# Mutating a helical minibinder against a DUF3788 domain-containing protein

Target, a DUF3788 domain-containing protein (possibly just one domain of it): MPYERIISKEHRPSNENILKTIGDITYWLELRQYLESSYDFTPELIDGGKHGWAIRYRRSGKTLCNLIPEKGAFTVLIVLGKKEAEKALSIMDQLNANVRQLLDNAKQLHDGRWLWIRVRKQGDVKSIKELLKIKRKPKKAE

Starting minibinder, 67 residues: NKLEKKLSIMKEIFKQLLKLLQKLQSGKSNNPAHKRAIKILKKILIAFHSAYVKVYKKYKKEKKKSQ

In silico complex, binder last:
């Protein structure tokens, strides 16, 4: 396995274990705060099986994204439906090189394009926010 | 109103604390005091995020009652 994820069939990881695994939690905290302040989605810790434990942001059966802790990093999983993928391709110039390459290389499956974005730099975070806006409009400040 | 203003202030404080953490982590010091400051700031950010979530839940409850 190229990335070490938290895999335990019997025990959910604690938040402390998740943060310790990631190590440098700056981007993790930025994205979690963004998701929870900009959207009305409930975070849920889920057992992703072979993909590891993840925090899923879901509302009314629809998933916005999953955040997957890994040793030394984390991955954001975003699944883009056909129209969402077309919109993402139309804004390629606003995405950083890493996310552009992932989008170009992702095959269109019948359930969408699966983007596994390992977060390493601020450009990855900015690109993720743009993709999230395609899936759902952020709530307006009130 | 009071909760909306509180949430807005908390979002801004969180952004500033994140910027500070980024600056501290980009420093190339193995100084134990520097490492301790980074650890403390991470704990503060974690606690602040939890506090934000609690205030947001109160805001949602009050907004539902007014509808």
């Amino acid at each position: 396995m190229p990335y070490e994820r938290i895999i335990s069939k019997e025990h959910r990881p604690s938040n402390e274990n998740i943060l310790k695994t990631i190590g440098d939690i700056t981007y993790w905290l930025e994205l979690r705060q963004y998701l929870e302040s900009s959207y009305d989605f409930t975070p849920e810790l889920i057992d992703g099986g072979k993909h590891g434990w993840a925090i899923r942001y879901r509302r009314s059966g629809k998933t916005l994204c999953n955040l997957i802790p890994e040793k030394g990093a984390f991955t954001v999983l975003i699944v883009l439906g056909k129209k969402e993928a077309e919109k993402a391709l139309s804004i390629m110039d606003q995405l950083n090189a890493n996310v552009r390459q992932l989008l170009d290389n992702a095959k269109q499956l019948h359930d969408g394009r699966w983007l596994w974005i390992r977060v390493r730099k601020q450009g990855d975070v900015k690109s993720i926010k743009e993709l999230l806006k395609i899936k759902r409009k952020p709530k307006k400040a009130e | 109103n009071k909760l909306e203003k509180k949430l807005s202030i908390m979002k801004e404080i969180f952004k500033q604390l994140l910027k500070l953490l980024q600056k501290l982590q980009s420093g190339k010091s193995n100084n134990p005091a520097h490492k301790r400051a980074i650890k403390i700031l991470k704990k503060i950010l974690i606690a602040f995020h939890s506090a934000y979530v609690k205030v947001y839940k109160k805001y949602k409850k009050e907004k539902k009652k007014s509808q």

The site centred on a helical stretch of the target from T26 to S37, with loop residues D24 and I25 at one end and D40 at the other. Binder helix 1 laid F14, L18 and L21 along it. From helix 2, I46 met a hydrophobic patch of target L19, I25 and L29, while H49 and Y52 faced the polar surface around target Q33.

All structures and outcomes here were computed rather than measured, with each effect judged by comparing predicted interfaces. Every round was built on and compared with the parent sequence, meaning the best design up to that point.

## Round 1: H49Q+Y52F

H49Q+Y52F ranked worse than the starting design, which stayed as the parent sequence. Binder H49 had rested against target R32 and hydrogen-bonded to Q33 and E36, while binder Y52 lay over target Q33 and S37. The variant could not be placed reliably, so its contacts were unknown and neither mutation could be singled out.

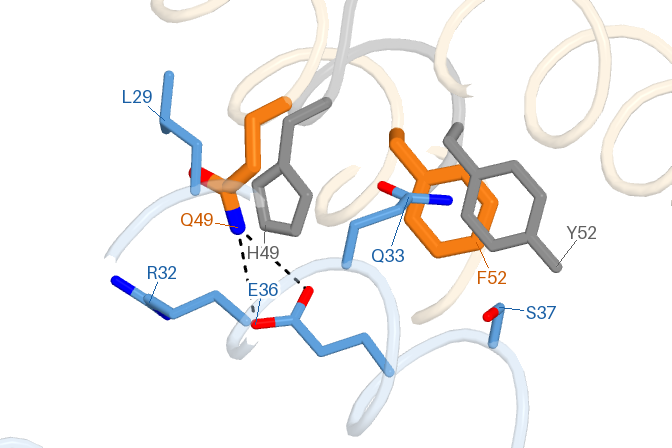
H49Q+Y52F, with old side chains in gray, new ones in orange and target L29, R32, Q33, E36 and S37 in blue. In every panel, a dashed line is a polar contact in that particular model; only those that persist from model to model count as bonds in the text.

## Round 2: K11N+K42Y

K11N+K42Y ranked far better and became the parent sequence. On helix 1, K11 had touched target S37, whereas N11 hydrogen-bonded to target Q33. On helix 2, Y42 kept the lysine's contact with target I25 and added a hydrogen bond to D24. Tyrosine plausibly suited this loop by offering both a ring and a hydroxyl, though the gain belonged to the pair.

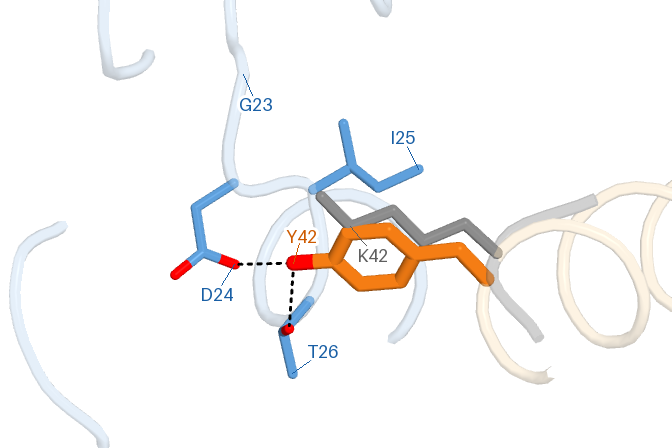
K42Y beside target G23, D24, I25 and T26.

## Round 3: Y42A+Y52F

Y42A+Y52F was expected to hurt badly and was dropped. Binder A42 lost the tyrosine's hold on target D24 and I25, while F52 still covered target Q33 and S37 and also reached E36. Elsewhere, binder L21 left target T26 and binder Q22 gained a hydrogen bond to target E30. The lost loop contacts seemed the likelier cause, but Y52F was never tested alone.

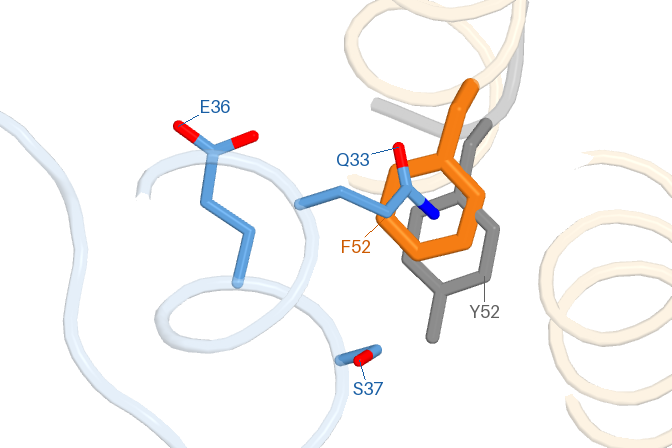
Y52F with target Q33, E36 and S37.

## Round 4: L21P

L21P left the ranking about the same and was not carried forward. The leucine in helix 1 had packed against target T26, which proline only grazed. Binder Q25 lost its hydrogen bond to that threonine, while binder Y42 gained packing against target D24. Proline usually strains a helix, and the contacts did not clearly explain why it was tolerated.

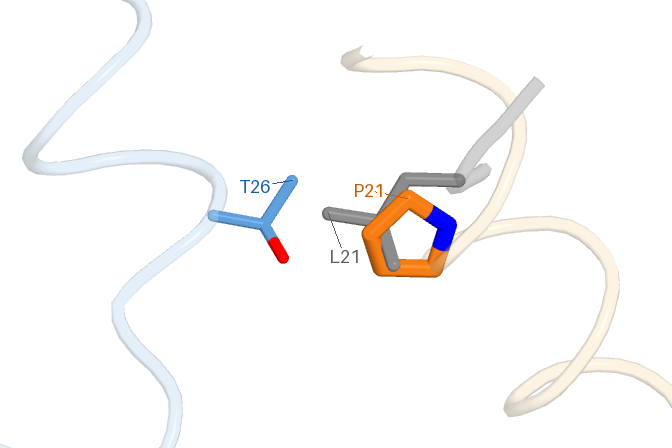
L21P next to target T26.

## Round 5: N11F+Q22N

With N11F+Q22N, the design ranked far worse than the parent sequence. Binder N11 and Q22 had hydrogen-bonded to target Q33 and Q122, respectively, and no dependable pose emerged for their replacements. Phenylalanine has no polar group and asparagine has less reach than glutamine, so either could have broken a useful link.

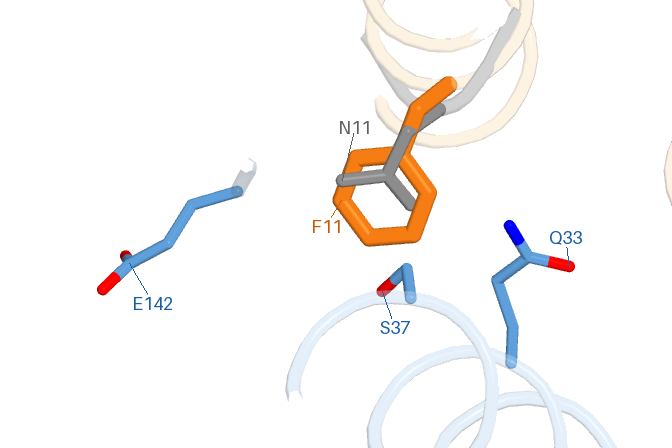
N11F laid onto the earlier design's pose, near target Q33, S37 and E142.

## Round 6: H49N

H49N alone ranked far worse, so histidine stayed. In the parent sequence, this helix 2 residue packed against target R32 and E36 and hydrogen-bonded to Q33. The variant's placement was uncertain. Asparagine can mimic some of histidine's hydrogen bonding, which suggested that the ring's shape mattered too.

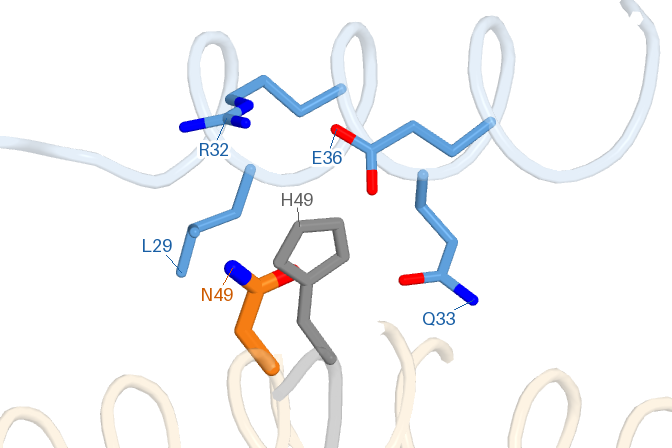
H49N among target L29, R32, Q33 and E36.

## Round 7: H49S

H49S was also expected to hurt greatly and was discarded. Again the binder had no trustworthy position on the target. Serine was probably too small to span target R32, Q33 and E36 as histidine had.

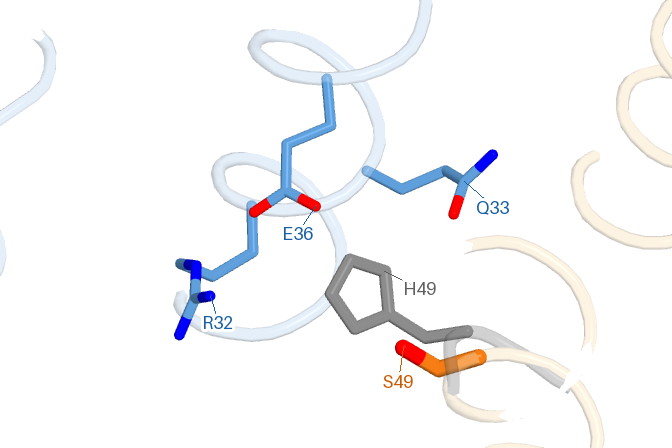
H49S overlaid on the earlier design's pose, with target R32, Q33 and E36.

## Round 8: E12A+F14R

E12A+F14R ranked far worse, leaving the parent sequence in place. Binder E12 had made no lasting target contact, whereas F14 lay against target L29 and Q33. No reliable complex was predicted. Putting a charge against the target's leucine was a plausible cause, although an effect of E12A could not be excluded.

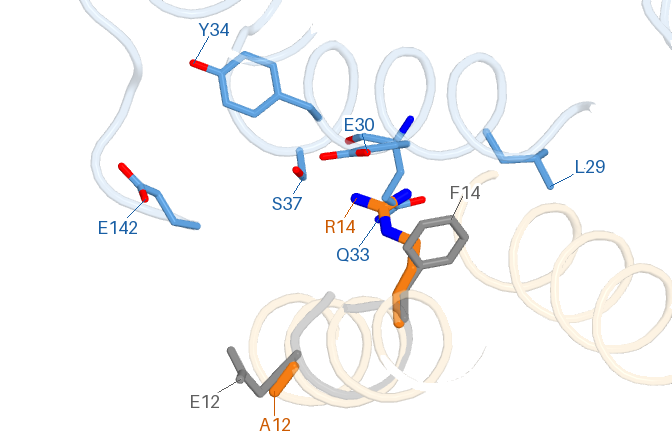
E12A+F14R laid onto the earlier design's pose, with target residues including L29, E30, Q33 and Y34.

## Round 9: Q22K

Q22K ranked better and joined the parent sequence. On helix 1, lysine preserved the glutamine's hydrogen bond to target Q122 while adding a salt bridge to E30 and packing against T26. As a lone mutation it earned the credit, probably because its long chain could lie along the threonine and bring a positive charge to the glutamate.

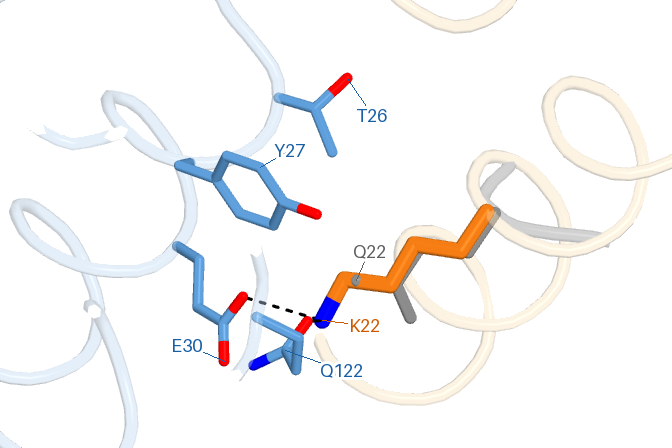
Q22K with target T26, Y27, E30 and Q122.

## Round 10: Y52D

Y52D was expected to hurt severely and was not kept. The helix 2 tyrosine had covered target Q33 and S37, and the aspartate variant could not be positioned with confidence. Losing the ring's broad surface may have been costly, as may placing a negative charge near target E36.

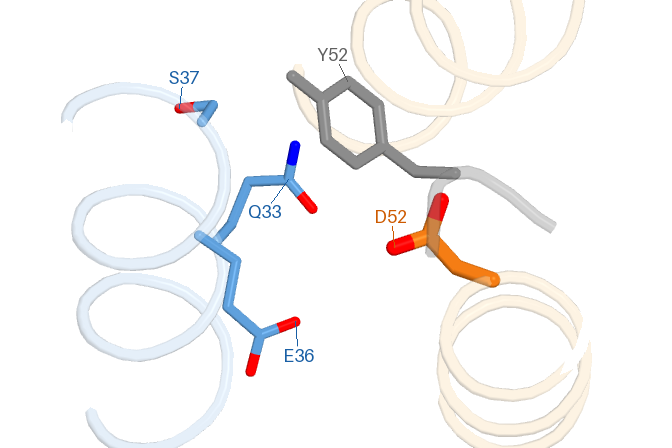
Y52D facing target Q33, E36 and S37.

## Round 11: H49W+Y56K

The pair H49W+Y56K ranked far worse and was rejected. Binder W49 still touched target R32, but exchanged the histidine's contacts with Q33 and E36 for packing against L29 and a hydrogen bond to N15. Binder K56 formed a salt bridge with target E36, replacing the tyrosine's hydrogen bonds to D40 and K139.

Distant contacts shifted too, with binder Q25 losing target D24 and binder L45 losing target L29. The bulky tryptophan may have displaced the binder, though this round could not separate the mutations.

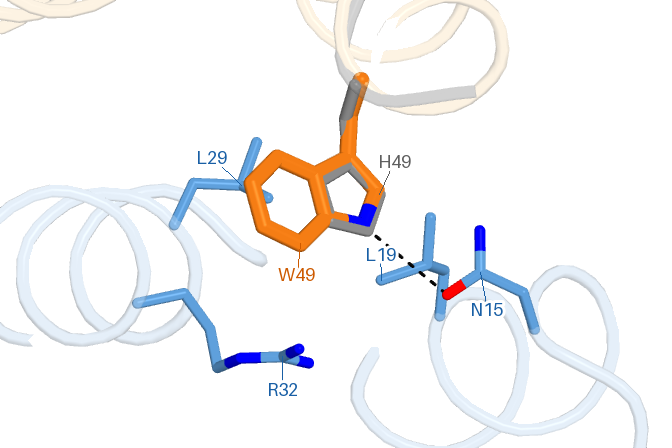
H49W with the old binder laid onto the new pose, near target N15, L19, L29 and R32.

## Round 12: N11S+K60N

N11S+K60N ranked far worse, and neither mutation was retained. Binder S11 hydrogen-bonded to target Q33 just as asparagine had. Binder N60 gave up the lysine's salt bridge with target D40 for a hydrogen bond to target T42. Although binder H49 and Y52 gained contacts, L45 and I46 both came away from target L29, and binder Q25 lost target D24. Poorer coverage of the hydrophobic patch may have contributed.

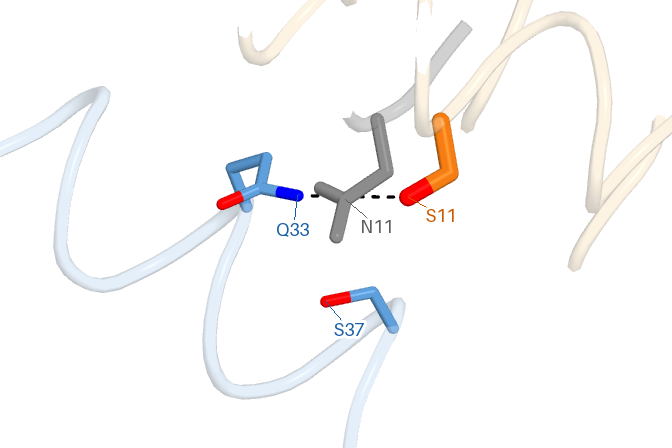
N11S beside target Q33 and S37.

## Round 13: F14R+L18A

F14R+L18A was expected to hurt a great deal and was set aside. On helix 1, F14 had covered target L29 and Q33, and L18 had leaned on target E30. The variant yielded no convincing pose. Both designs containing F14R thus fared very poorly, which cast suspicion on the arginine without isolating it.

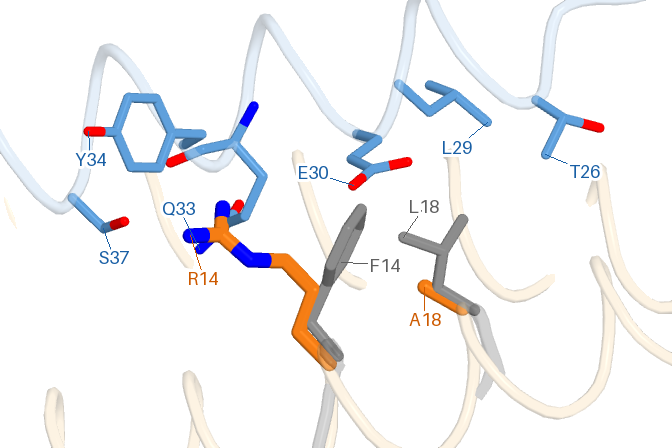
F14R+L18A overlaid on the earlier design's pose, with target residues including T26, L29, E30 and Q33.

## Round 14: Y42L+I46V

Y42L+I46V made little difference to the ranking, so the parent sequence stood. Binder L42 kept the packing against target I25 without the hydrogen bond to D24, and the shorter V46 reached target L19 and L29 but no longer I25. Binder Q25 also let go of target D24. This suggested that hydrophobic bulk at binder position 42 could be enough without bonding to the aspartate.

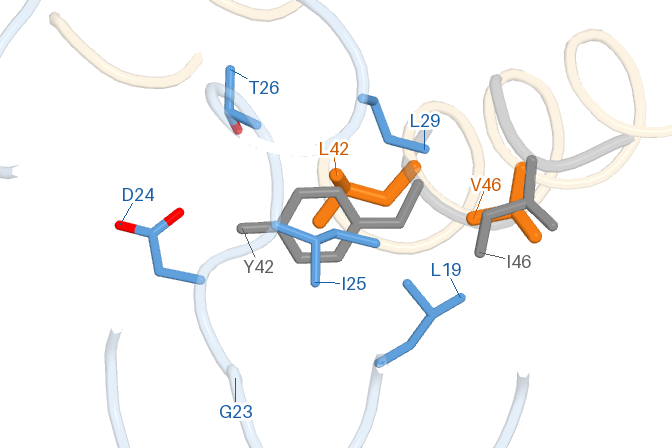
Y42L+I46V with target L19, G23, D24, I25, T26 and L29.

## Round 15: Y56K+K60L

Y56K+K60L was expected to help, and both mutations entered the parent sequence. Binder Y56 had hydrogen-bonded to target D40 and K139. K56 instead formed salt bridges with target E36 and D40 and hydrogen-bonded to the backbone of E36 and Y39. Binder L60 only brushed target D40, the former salt-bridge partner of K60, while binder Y52 and V53 settled against target E36.

In effect, the positive charge moved one turn along helix 2, where it apparently fitted the acidic end of the site better. Y56K had also appeared in round 11, making H49W the likelier culprit there.

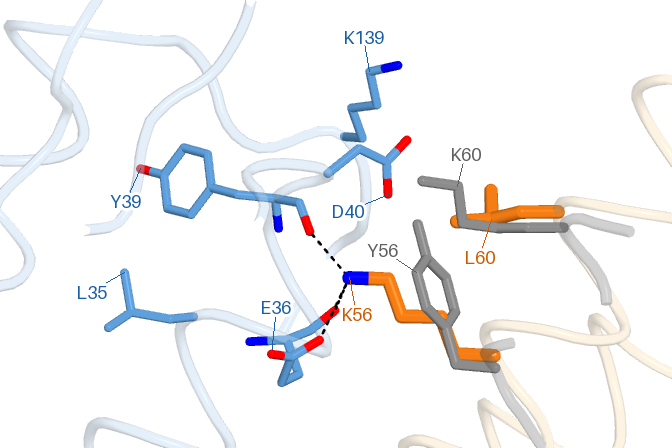
Y56K+K60L near target L35, E36, Y39, D40 and K139.

## Round 16: L18A+I46Y

L18A+I46Y ranked worse than the updated parent sequence and was dropped. Binder A18 no longer reached target E30. Y46 stayed on target L19 and L29 and hydrogen-bonded to N15, but lost I25. Further along, binder H49 lost its packing against target E36, and binder K56 its salt bridge to target D40. Either the gap on helix 1 or the extra bulk on helix 2 could have disturbed the fit.

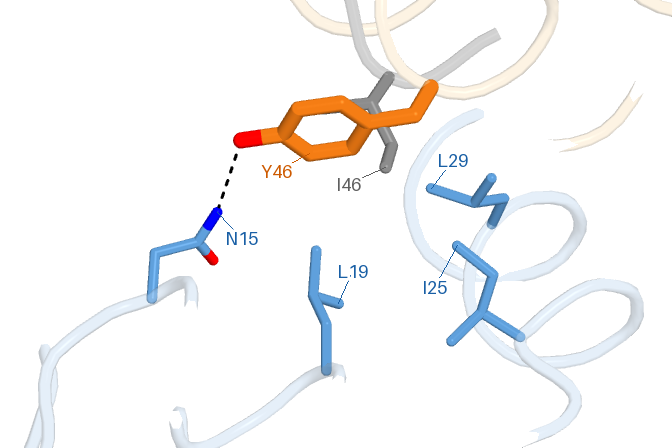
I46Y among target N15, L19, I25 and L29.

## Round 17: Y42K+H49N

Y42K+H49N was expected to hurt and was not adopted. Binder K42 only skimmed the target, losing the tyrosine's hydrogen bond to D24 and packing against I25. Binder N49 hydrogen-bonded to target Q33 and E36 but lacked the histidine's packing against them and R32. That fitted the idea that hydrogen bonds could not replace the ring, though Y42K may have shared the blame.

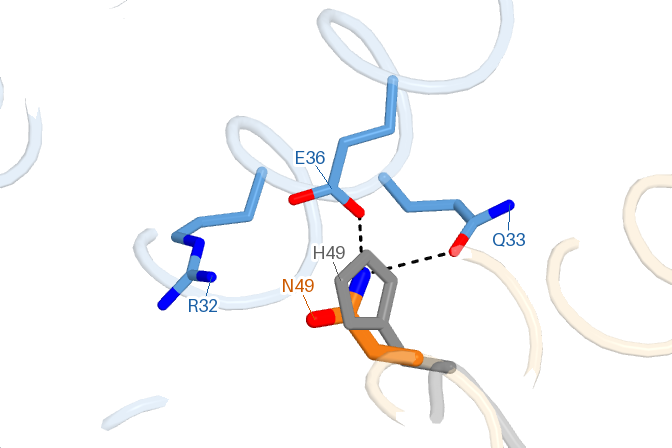
H49N with target R32, Q33 and E36.

## Round 18: K15Q

K15Q ranked about level with the parent sequence and was not kept. The helix 1 lysine had no persistent target contact and glutamine only grazed target Q33, as might be expected at the rim of an interface.

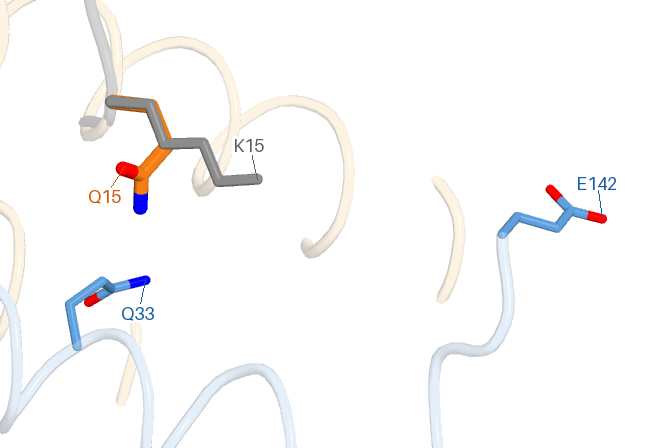
K15Q near target Q33 and E142.

## The best design: K11N+Q22K+K42Y+Y56K+K60L

The best design combined the mutations from rounds 2, 9 and 15. It ranked far better than the start, and its interface was predicted with confidence.

Final sequence: NKLEKKLSIMNEIFKQLLKLLKKLQSGKSNNPAHKRAIKILYKILIAFHSAYVKVKKKYLKEKKKSQ

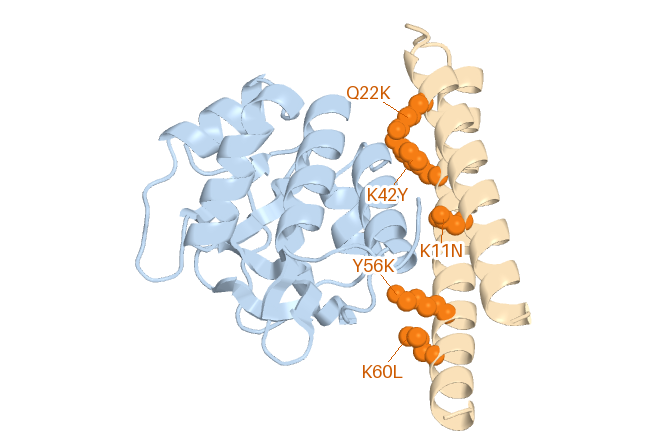
The whole final complex, with the target in pale blue, the binder in pale orange and side chains that differ from the start as orange spheres.

## What this target wants from a binder

The predictions favored a well-packed centre, with binder F14, L45 and I46 covering target L29, and H49 and Y52 lying against the polar stretch from target R32 to S37. Histidine was preferred at position 49, where every design with glutamine, asparagine, serine or tryptophan ranked lower. Position 42 did best with a sizeable side chain against target I25, either tyrosine or, alongside I46V, leucine.

Around that centre, the predictions favored lysines that reached the target's acids: binder K22 for target E30, and binder K56, introduced with L60, for target E36 and D40. Binder N11 supplied a hydrogen bond to target Q33, and binder Q25 bonded to target D24 and T26.

The changes to avoid were replacing H49 and putting aspartate at binder position 52. On the weaker evidence of paired mutations, the predictions also disfavored arginine at position 14 and alanine at positions 18 and 42.